Scientist: One small alanine, on a helix of a bacterial cyclase, sits ringed by side chains from our nanobody.

The cyclase target has this sequence: MPVMMVKHKVADFKQWKEVFDSMNETRRGYGWTAHEVYQDAGDPNTVTIVNHMKDIQRAKEYGTSDVLRSGMAKAGVVSAPEILFLNDAEFKEY

The starting nanobody, a VHH, has this one: EVQLVESGGGLVQAGGSLRLSCVASGITLEGYAIAWYRQPPGNERDWVATIYEEKTYYADSVKGRFTVSRDNAKNTLYLQMNSLEPEDTATYYCWDLFEDIWGQGTLVTVSS

Co-folded model of the target and the binder:
């Protein structure tokens, strides 16, 4: 299942997360099925998000949309986002 | 072409104040998320403050001392810096989230 990975710095993680969570219905409308949120081990305000979706073309449409950019601005994203579109290759437990 | 031009930097004593300006062309600042960054000598750029619509955000190190504001008629962003400390010495840049465009910067030196 494809994912959109986004990395950026935020002004404050708690405030960012409140706005991020308020957009769950919007993400569902674009076909997102799940998300994972990670904080950088050395900087809790550097955030990596992995968004799961069924359709990589819908992901690319969202990733270039004004909806995403406005959401980032409202949430207090303060750096240029790094955005990657990825496919599953392997998951393995040890 | 989008351009951001900073001005208002200079030499100031600790405890003093300065107001920086960022004049935009090629965009209307209303509706954009514009941030102030600073780069201390020999260090990386650090985020300082952001304004988007009516929301403002500040780094902890400047909260209560710096105020960001926007004058839509002049298409200009301001950074009011009060109670300046030597640690505030840096080149100050404005940056636009939507276009990912930087200004050329204005130097602020705070002497003790």
């Amino acid at each position: 299942m494809p994912v959109m990975m986004v990395k950026h710095k935020v002004a404050d993680f708690k405030q960012w997360k409140e706005v991020f969570d308020s957009m769950n219905e919007t993400r569902r409308g674009y076909g997102w099925t799940a998300h994972e949120v990670y904080q950088d081990a050395g900087d809790p305000n550097t955030v990596t998000i992995v968004n799961h979706m069924k359709d990589i073309q819908r992901a690319k449409e969202y990733g270039t949309s004004d909806v995403l950019r406005s959401g980032m601005a409202k949430a207090g994203v303060v750096s240029a986002p790094e955005i990657l579109f990825l496919n599953d290759a392997e998951f393995k437990e040890y | 072409e989008v351009q951001l031009v900073e001005s208002g930097g200079g030499l100031v004593q600790a405890g003093g104040s300065l107001r920086l300006s960022c004049v935009a062309s090629g965009i209307t600042l209303e509706g954009y998320a514009i941030a102030w960054y600073r780069q201390p000598p020999g260090n990386e750029r650090d985020w300082v403050a952001t304004i988007y619509e009516e929301k403002t955000y500040y780094a902890d190190s400047v909260k209560g001392r710096f105020t960001v504001s926007r004058d839509n008629a002049k298409n200009t962003l301001y950074l009011q810096m009060n109670s300046l400390e030597p640690e505030d010495t840096a080149t100050y840049y404005c940056w636009d989230l939507f276009e990912d465009i930087w200004g050329q910067g204005t130097l602020v030196t705070v002497s003790s």

How do the two meet?

Colleague: That alanine is target A73, and the binder's A33, Y52, L97 and F98 gather around it. In the target loop after the helix, V78 lies against binder W47 and W95, and its backbone forms a hydrogen bond with binder Y37. Binder Y57 rests on target A11 and G76. Numbering runs sequentially along each chain, with no antibody scheme. Every structure and every effect on binding we discuss is computed, and none is measured.

Scientist: The first trial is K55→R, in the binder's CDR2. What happens?

Colleague: Predicted affinity rises, and this becomes the current lead. The lysine only grazes target K74, whereas the arginine lies against it. That brings positive charges close together, so the gain presumably comes from the broad guanidinium group adding enough contact to outweigh the repulsion.

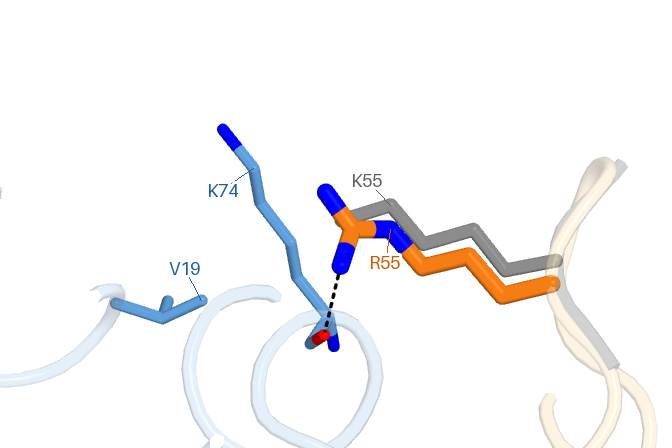
K55→R beside target V19 and K74, with the old side chain gray, the new one orange and target residues blue. Dashes in these pictures mark polar contacts in a single prediction; the description keeps to bonds found in a majority of the models.

Scientist: Keeping R55, what about Y52→R in the same loop?

Colleague: It is predicted to bind far worse. The tyrosine covers target A73 and K74, while the arginine variant has no reliable placement on the target. Trading an aromatic ring for a flexible positive chain beside a lysine is a plausible cause.

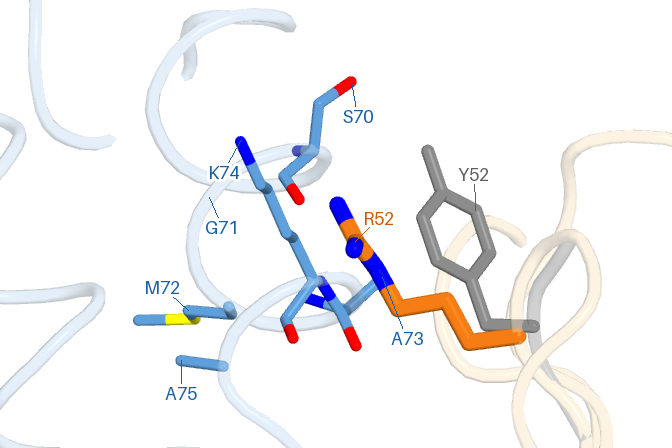
Y52→R laid onto the earlier design's pose, with target residues S70 through A75.

Scientist: And the uncharged mutation Y52→Q?

Colleague: Predicted affinity falls steeply again, and the modelled complex is too uncertain to read. Glutamine is neutral, so charge alone cannot account for both losses. The likelier common factor is removal of the ring from target A73 and K74.

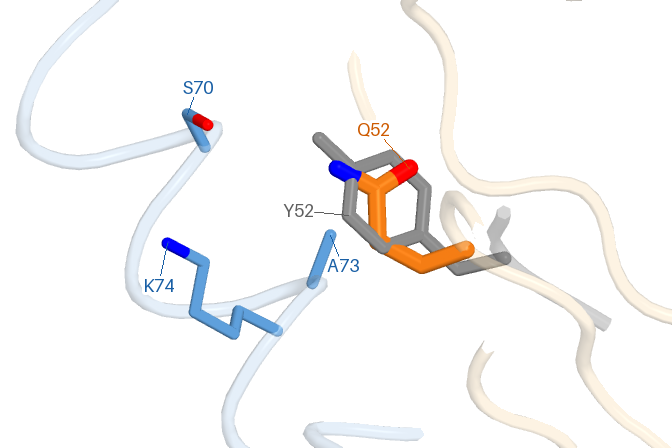
Y52→Q with target S70, A73 and K74.

Scientist: Moving to CDR3, how does W95→F fare?

Colleague: It is predicted to bind worse than the current lead. Tryptophan spans target V78, S79 and A80, but phenylalanine just brushes A80. Its binder neighbours adjust: L97 gains target V78, F98 gains target M72 and P81, and both lose A73. The smaller ring seems unable to cover this loop, and the new contacts apparently don't compensate.

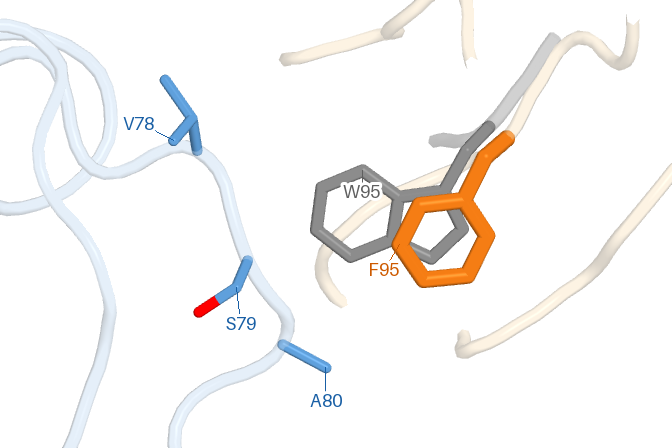
W95→F with target V78, S79 and A80.

Scientist: What does F98→H do, further along CDR3?

Colleague: Predicted affinity falls. Phenylalanine sits against R69, S70 and A73 on the target helix, and histidine only skims them. Although still aromatic, it is smaller and more polar, which probably suits the alanine methyl and the arginine's hydrocarbon stem less well.

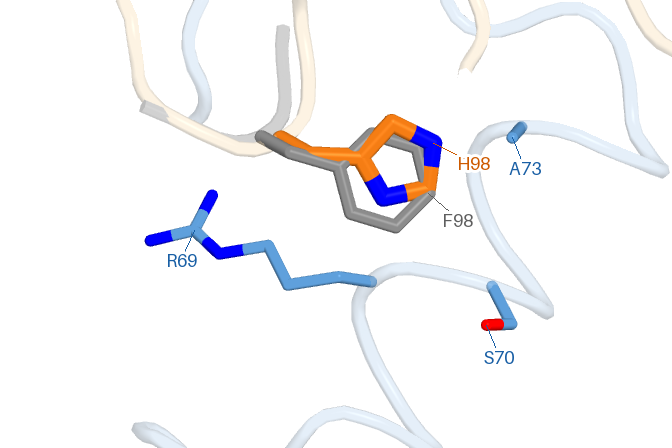
F98→H with target R69, S70 and A73.

Scientist: Back in CDR2, what comes of Y52→S?

Colleague: There is a large fall in predicted affinity, with no trustworthy arrangement of the two proteins. Serine retains a hydroxyl but lacks tyrosine's reach and flat surface, so it presumably leaves target A73 and K74 uncovered.

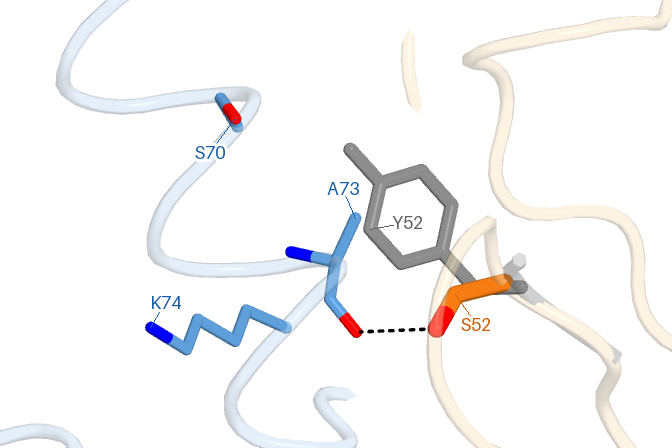
Y52→S with target S70, A73 and K74.

Scientist: And the nearby mutation E54→D?

Colleague: Predicted affinity is essentially unchanged, so the current lead keeps E54. Neither acid makes a lasting contact with the target, and shortening the side chain while preserving its charge would be expected to matter little.

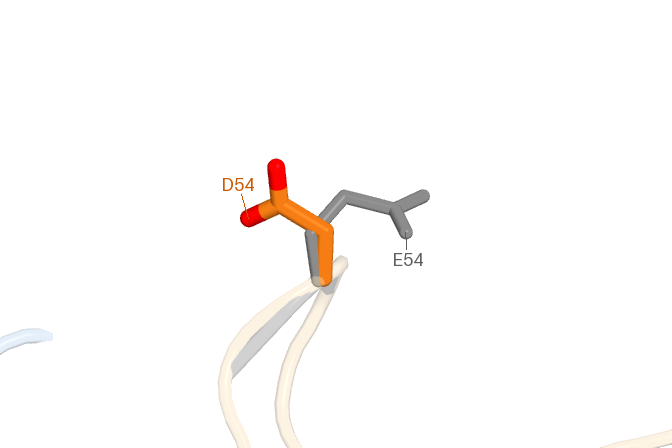
E54→D, with no target residue close enough to be drawn.

Scientist: What about an acid in CDR3, with F98→E?

Colleague: That variant is predicted to bind much worse. The ring that lies on target R69, S70 and A73 is gone, and no convincing complex emerges. One might expect glutamate to pair with R69, but the result suggests that a broad nonpolar surface counts for more here than an opposite charge.

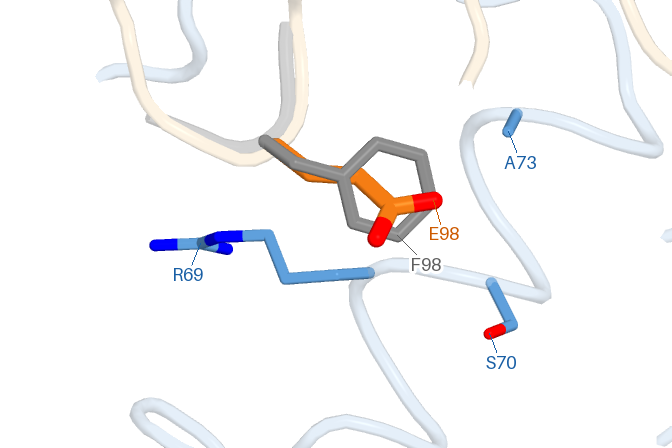
F98→E with target R69, S70 and A73.

Scientist: How does the trial of W95→R turn out?

Colleague: Predicted affinity falls sharply. Where tryptophan covers target V78 through A80, arginine hardly reaches A80. Binder L97 trades target A73 for V78, and binder F98 picks up target M72 and P81. Arginine is long, but its charge and flexibility probably make it a poor substitute on this largely nonpolar stretch.

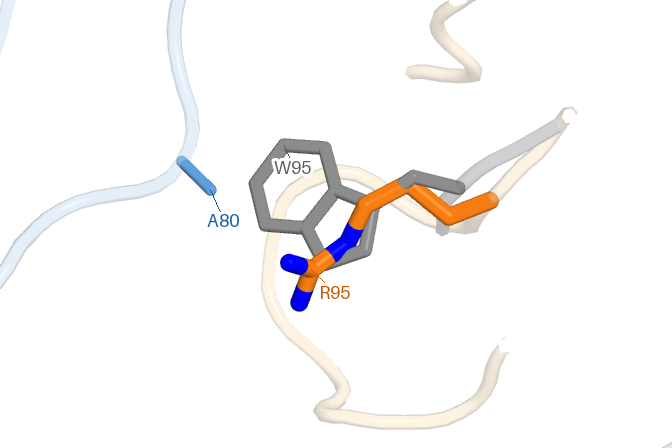
W95→R with target A80, the old binder laid onto the new pose.

Scientist: Also in CDR3, what is the effect of L97→F?

Colleague: The design is predicted to bind better, and F97 joins R55 in the current lead. Leucine touches target M72 and A73. Phenylalanine keeps those and extends to R69, V77 and P81, although binder A33 eases off target A73. The larger ring appears to bridge the target's helix and the following loop, filling space that leucine leaves open.

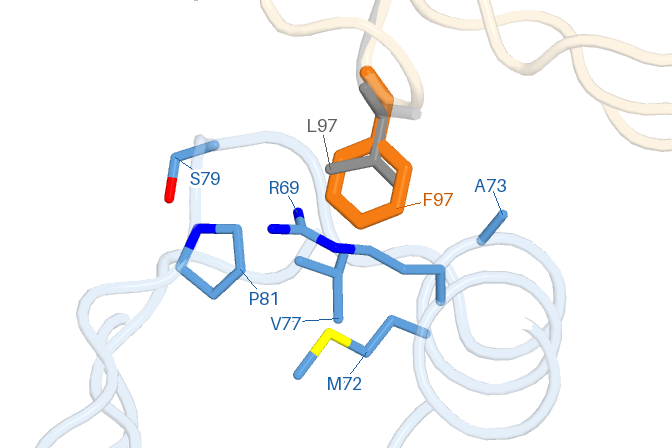
L97→F with target R69, M72, A73, V77, S79 and P81.

Scientist: On that new background, what about Y52→V?

Colleague: It is predicted to bind far worse. Valine still contacts target A73 and K74, as tyrosine does, but binder R55 no longer rests against K74. The contacts only partly explain so large a loss. Perhaps a short, branched side chain cannot match the ring's coverage or support its neighbour.

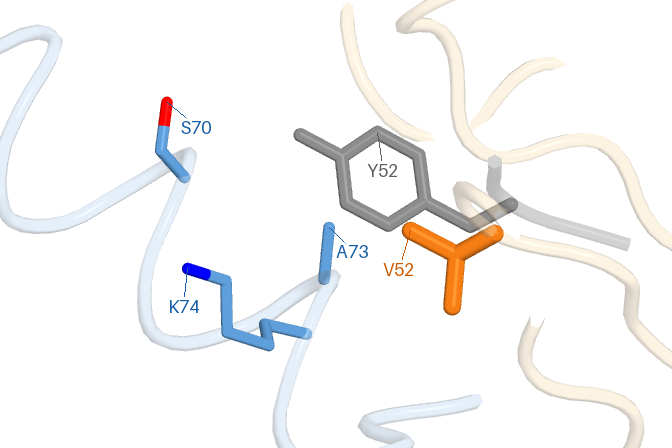
Y52→V with target S70, A73 and K74.

Scientist: And an aliphatic residue in CDR3, W95→L?

Colleague: Here predicted affinity falls. Leucine has no persistent contact with the target, giving up tryptophan's hold on V78, S79 and A80. Binder F97 shifts onto target V78 and S79 at the expense of M72 and A73, while binder Y57 gains target Q15. Being hydrophobic seems insufficient at position 95 without the breadth of the indole ring.

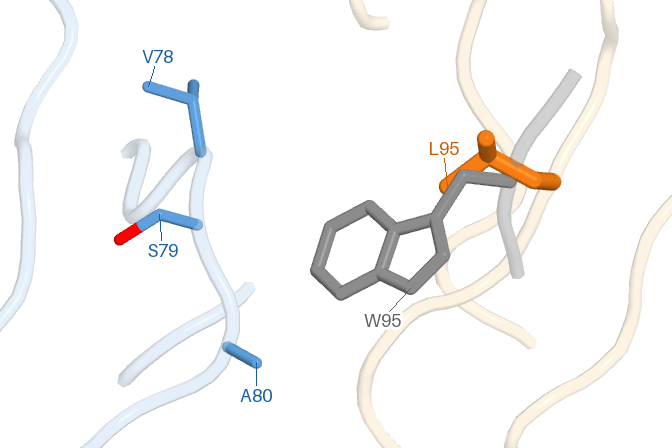
W95→L with target V78, S79 and A80.

Scientist: What does A33→L do in CDR1?

Colleague: Predicted affinity falls a long way. In the current lead, alanine only brushes target A73, and leucine makes fuller contact with it. That added contact doesn't explain the loss. The extra bulk may crowd a spot already surrounded by the binder's aromatic rings.

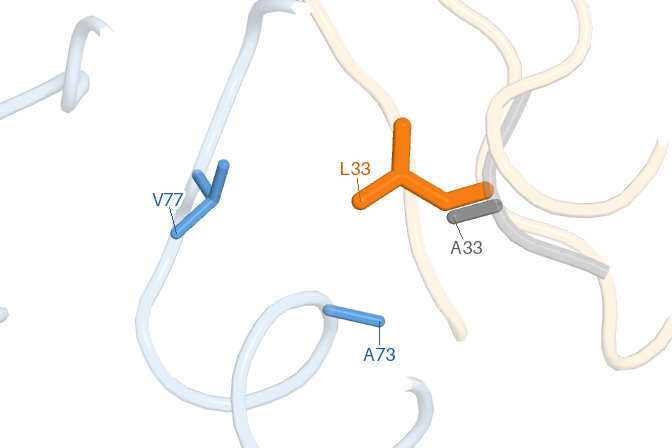
A33→L with target A73 and V77.

Scientist: How about F98→V, in CDR3?

Colleague: The fall in predicted affinity is large. Phenylalanine lies on target R69 and A73 in the current lead, but with valine the binder cannot be placed with any certainty. Valine is nonpolar too, so what is missing is probably the ring's reach and flat face against the helix.

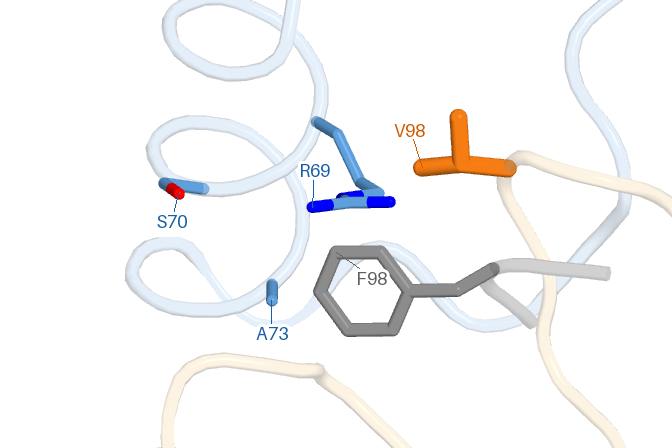
F98→V with target R69, S70 and A73.

Scientist: Suppose one ring replaces another in CDR2, with Y52→H?

Colleague: This mutation, too, is predicted to bind much worse. Histidine stays on target A73 but loses tyrosine's contact with K74. Taken with the arginine, glutamine, serine and valine results, this suggests that the site favors tyrosine's particular size and shape, beyond simply being aromatic, polar or hydrophobic.

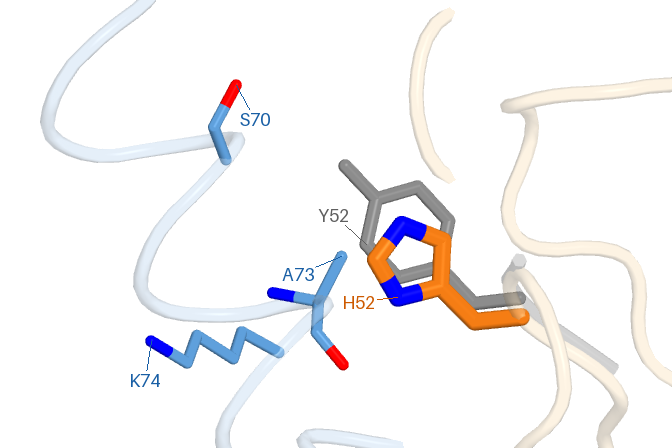
Y52→H with target S70, A73 and K74.

Scientist: And another exchange of rings in that loop, Y57→W?

Colleague: Predicted affinity rises, and W57 enters the current lead. Tyrosine rests on target A11 and G76 and forms a hydrogen bond to the backbone of K74. Tryptophan keeps the first two contacts and lies against K74, while binder R55 now supplies a hydrogen bond to that backbone. The gain may come from a wider ring covering more surface while the backbone still has a polar partner.

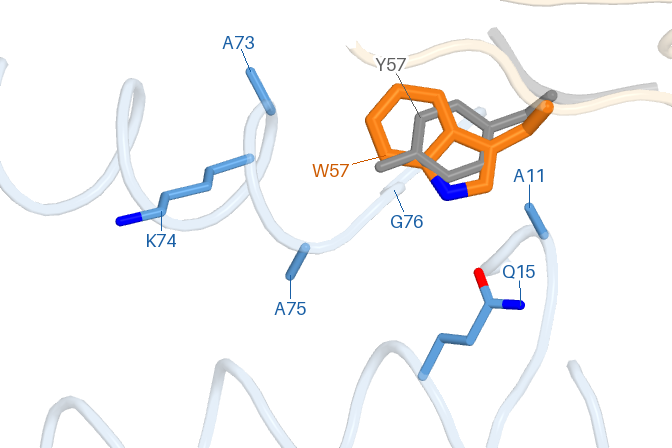
Y57→W with target A11, Q15 and A73 through G76.

Scientist: Starting from that tryptophan, what does W57→L do?

Colleague: The leucine variant is predicted to bind far worse. It retains target A11 and G76 but loses K74, and binder R55 also stops lying against that lysine. Even though the two positive charges are no longer close, any relief appears outweighed by the lost contact. A large ring here may both cover the target and help position R55.

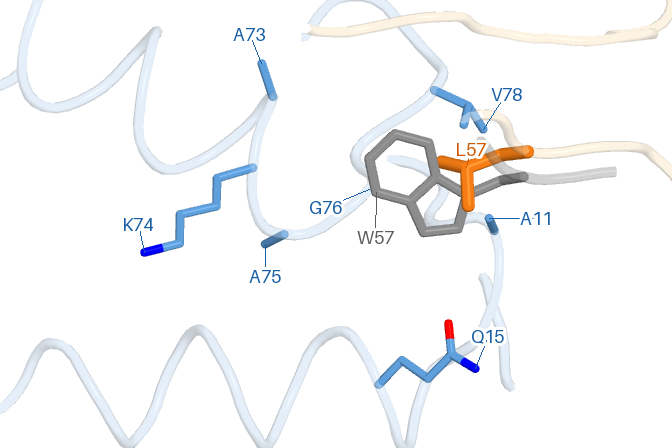
W57→L with target A11, Q15, A73 through G76, and V78.

Scientist: What about T50→V, at the start of CDR2?

Colleague: Predicted affinity holds about level, so T50 stays. Threonine just grazes target V78, and the similarly shaped, nonpolar valine sits more fully on it. Binder D46 also gains a salt bridge with target K9, and the backbone of binder F98 gains a hydrogen bond to target R69. The contacts don't explain why these additions bring no clear benefit.

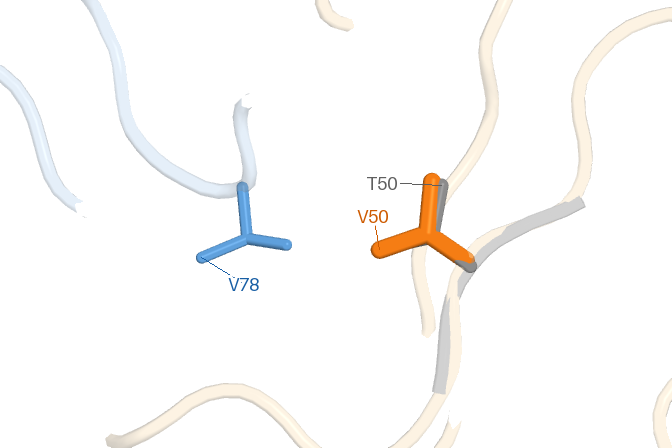
T50→V with target V78.

Scientist: Which design comes out best overall?

Colleague: The one carrying K55→R, L97→F and Y57→W. It is predicted to bind far better than the starting nanobody, and its interface is modelled with confidence.

Its sequence is: EVQLVESGGGLVQAGGSLRLSCVASGITLEGYAIAWYRQPPGNERDWVATIYEERTWYADSVKGRFTVSRDNAKNTLYLQMNSLEPEDTATYYCWDFFEDIWGQGTLVTVSS

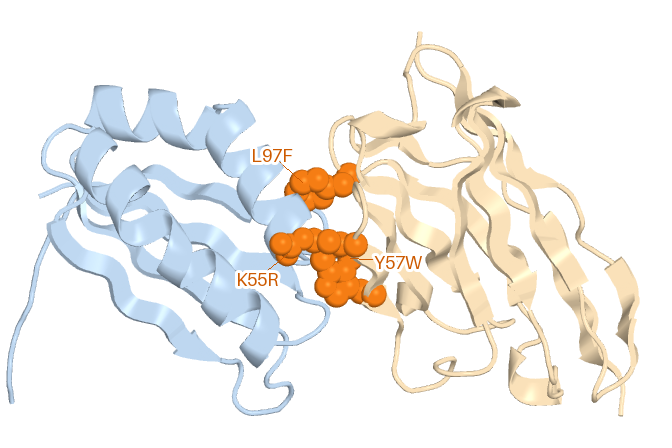
The whole final complex, with the target pale blue, the binder pale orange and the side chains that differ from the start as orange spheres.

Scientist: So what does this target want from a binder?

Colleague: The predictions favor broad aromatic side chains around target A73 and along the loop that follows it. On the binder, that means tyrosine at 52 over target A73 and K74, phenylalanine at 98 along the helix, phenylalanine at 97 bridging helix and loop, and tryptophan at 95 across target V78 to A80. Tryptophan at 57 and arginine at 55 are favored around target K74, despite the like charges. Binder Y37 and W47 meet target V78 from the framework, though no trial tests them.

The predictions argue against smaller or charged replacements for the rings at binder positions 52, 95 and 98, against leucine at 57, and against leucine's bulk at 33, where alanine does better. They seem to reward large, flat side chains that fit this surface more than charge pairing or added contact alone.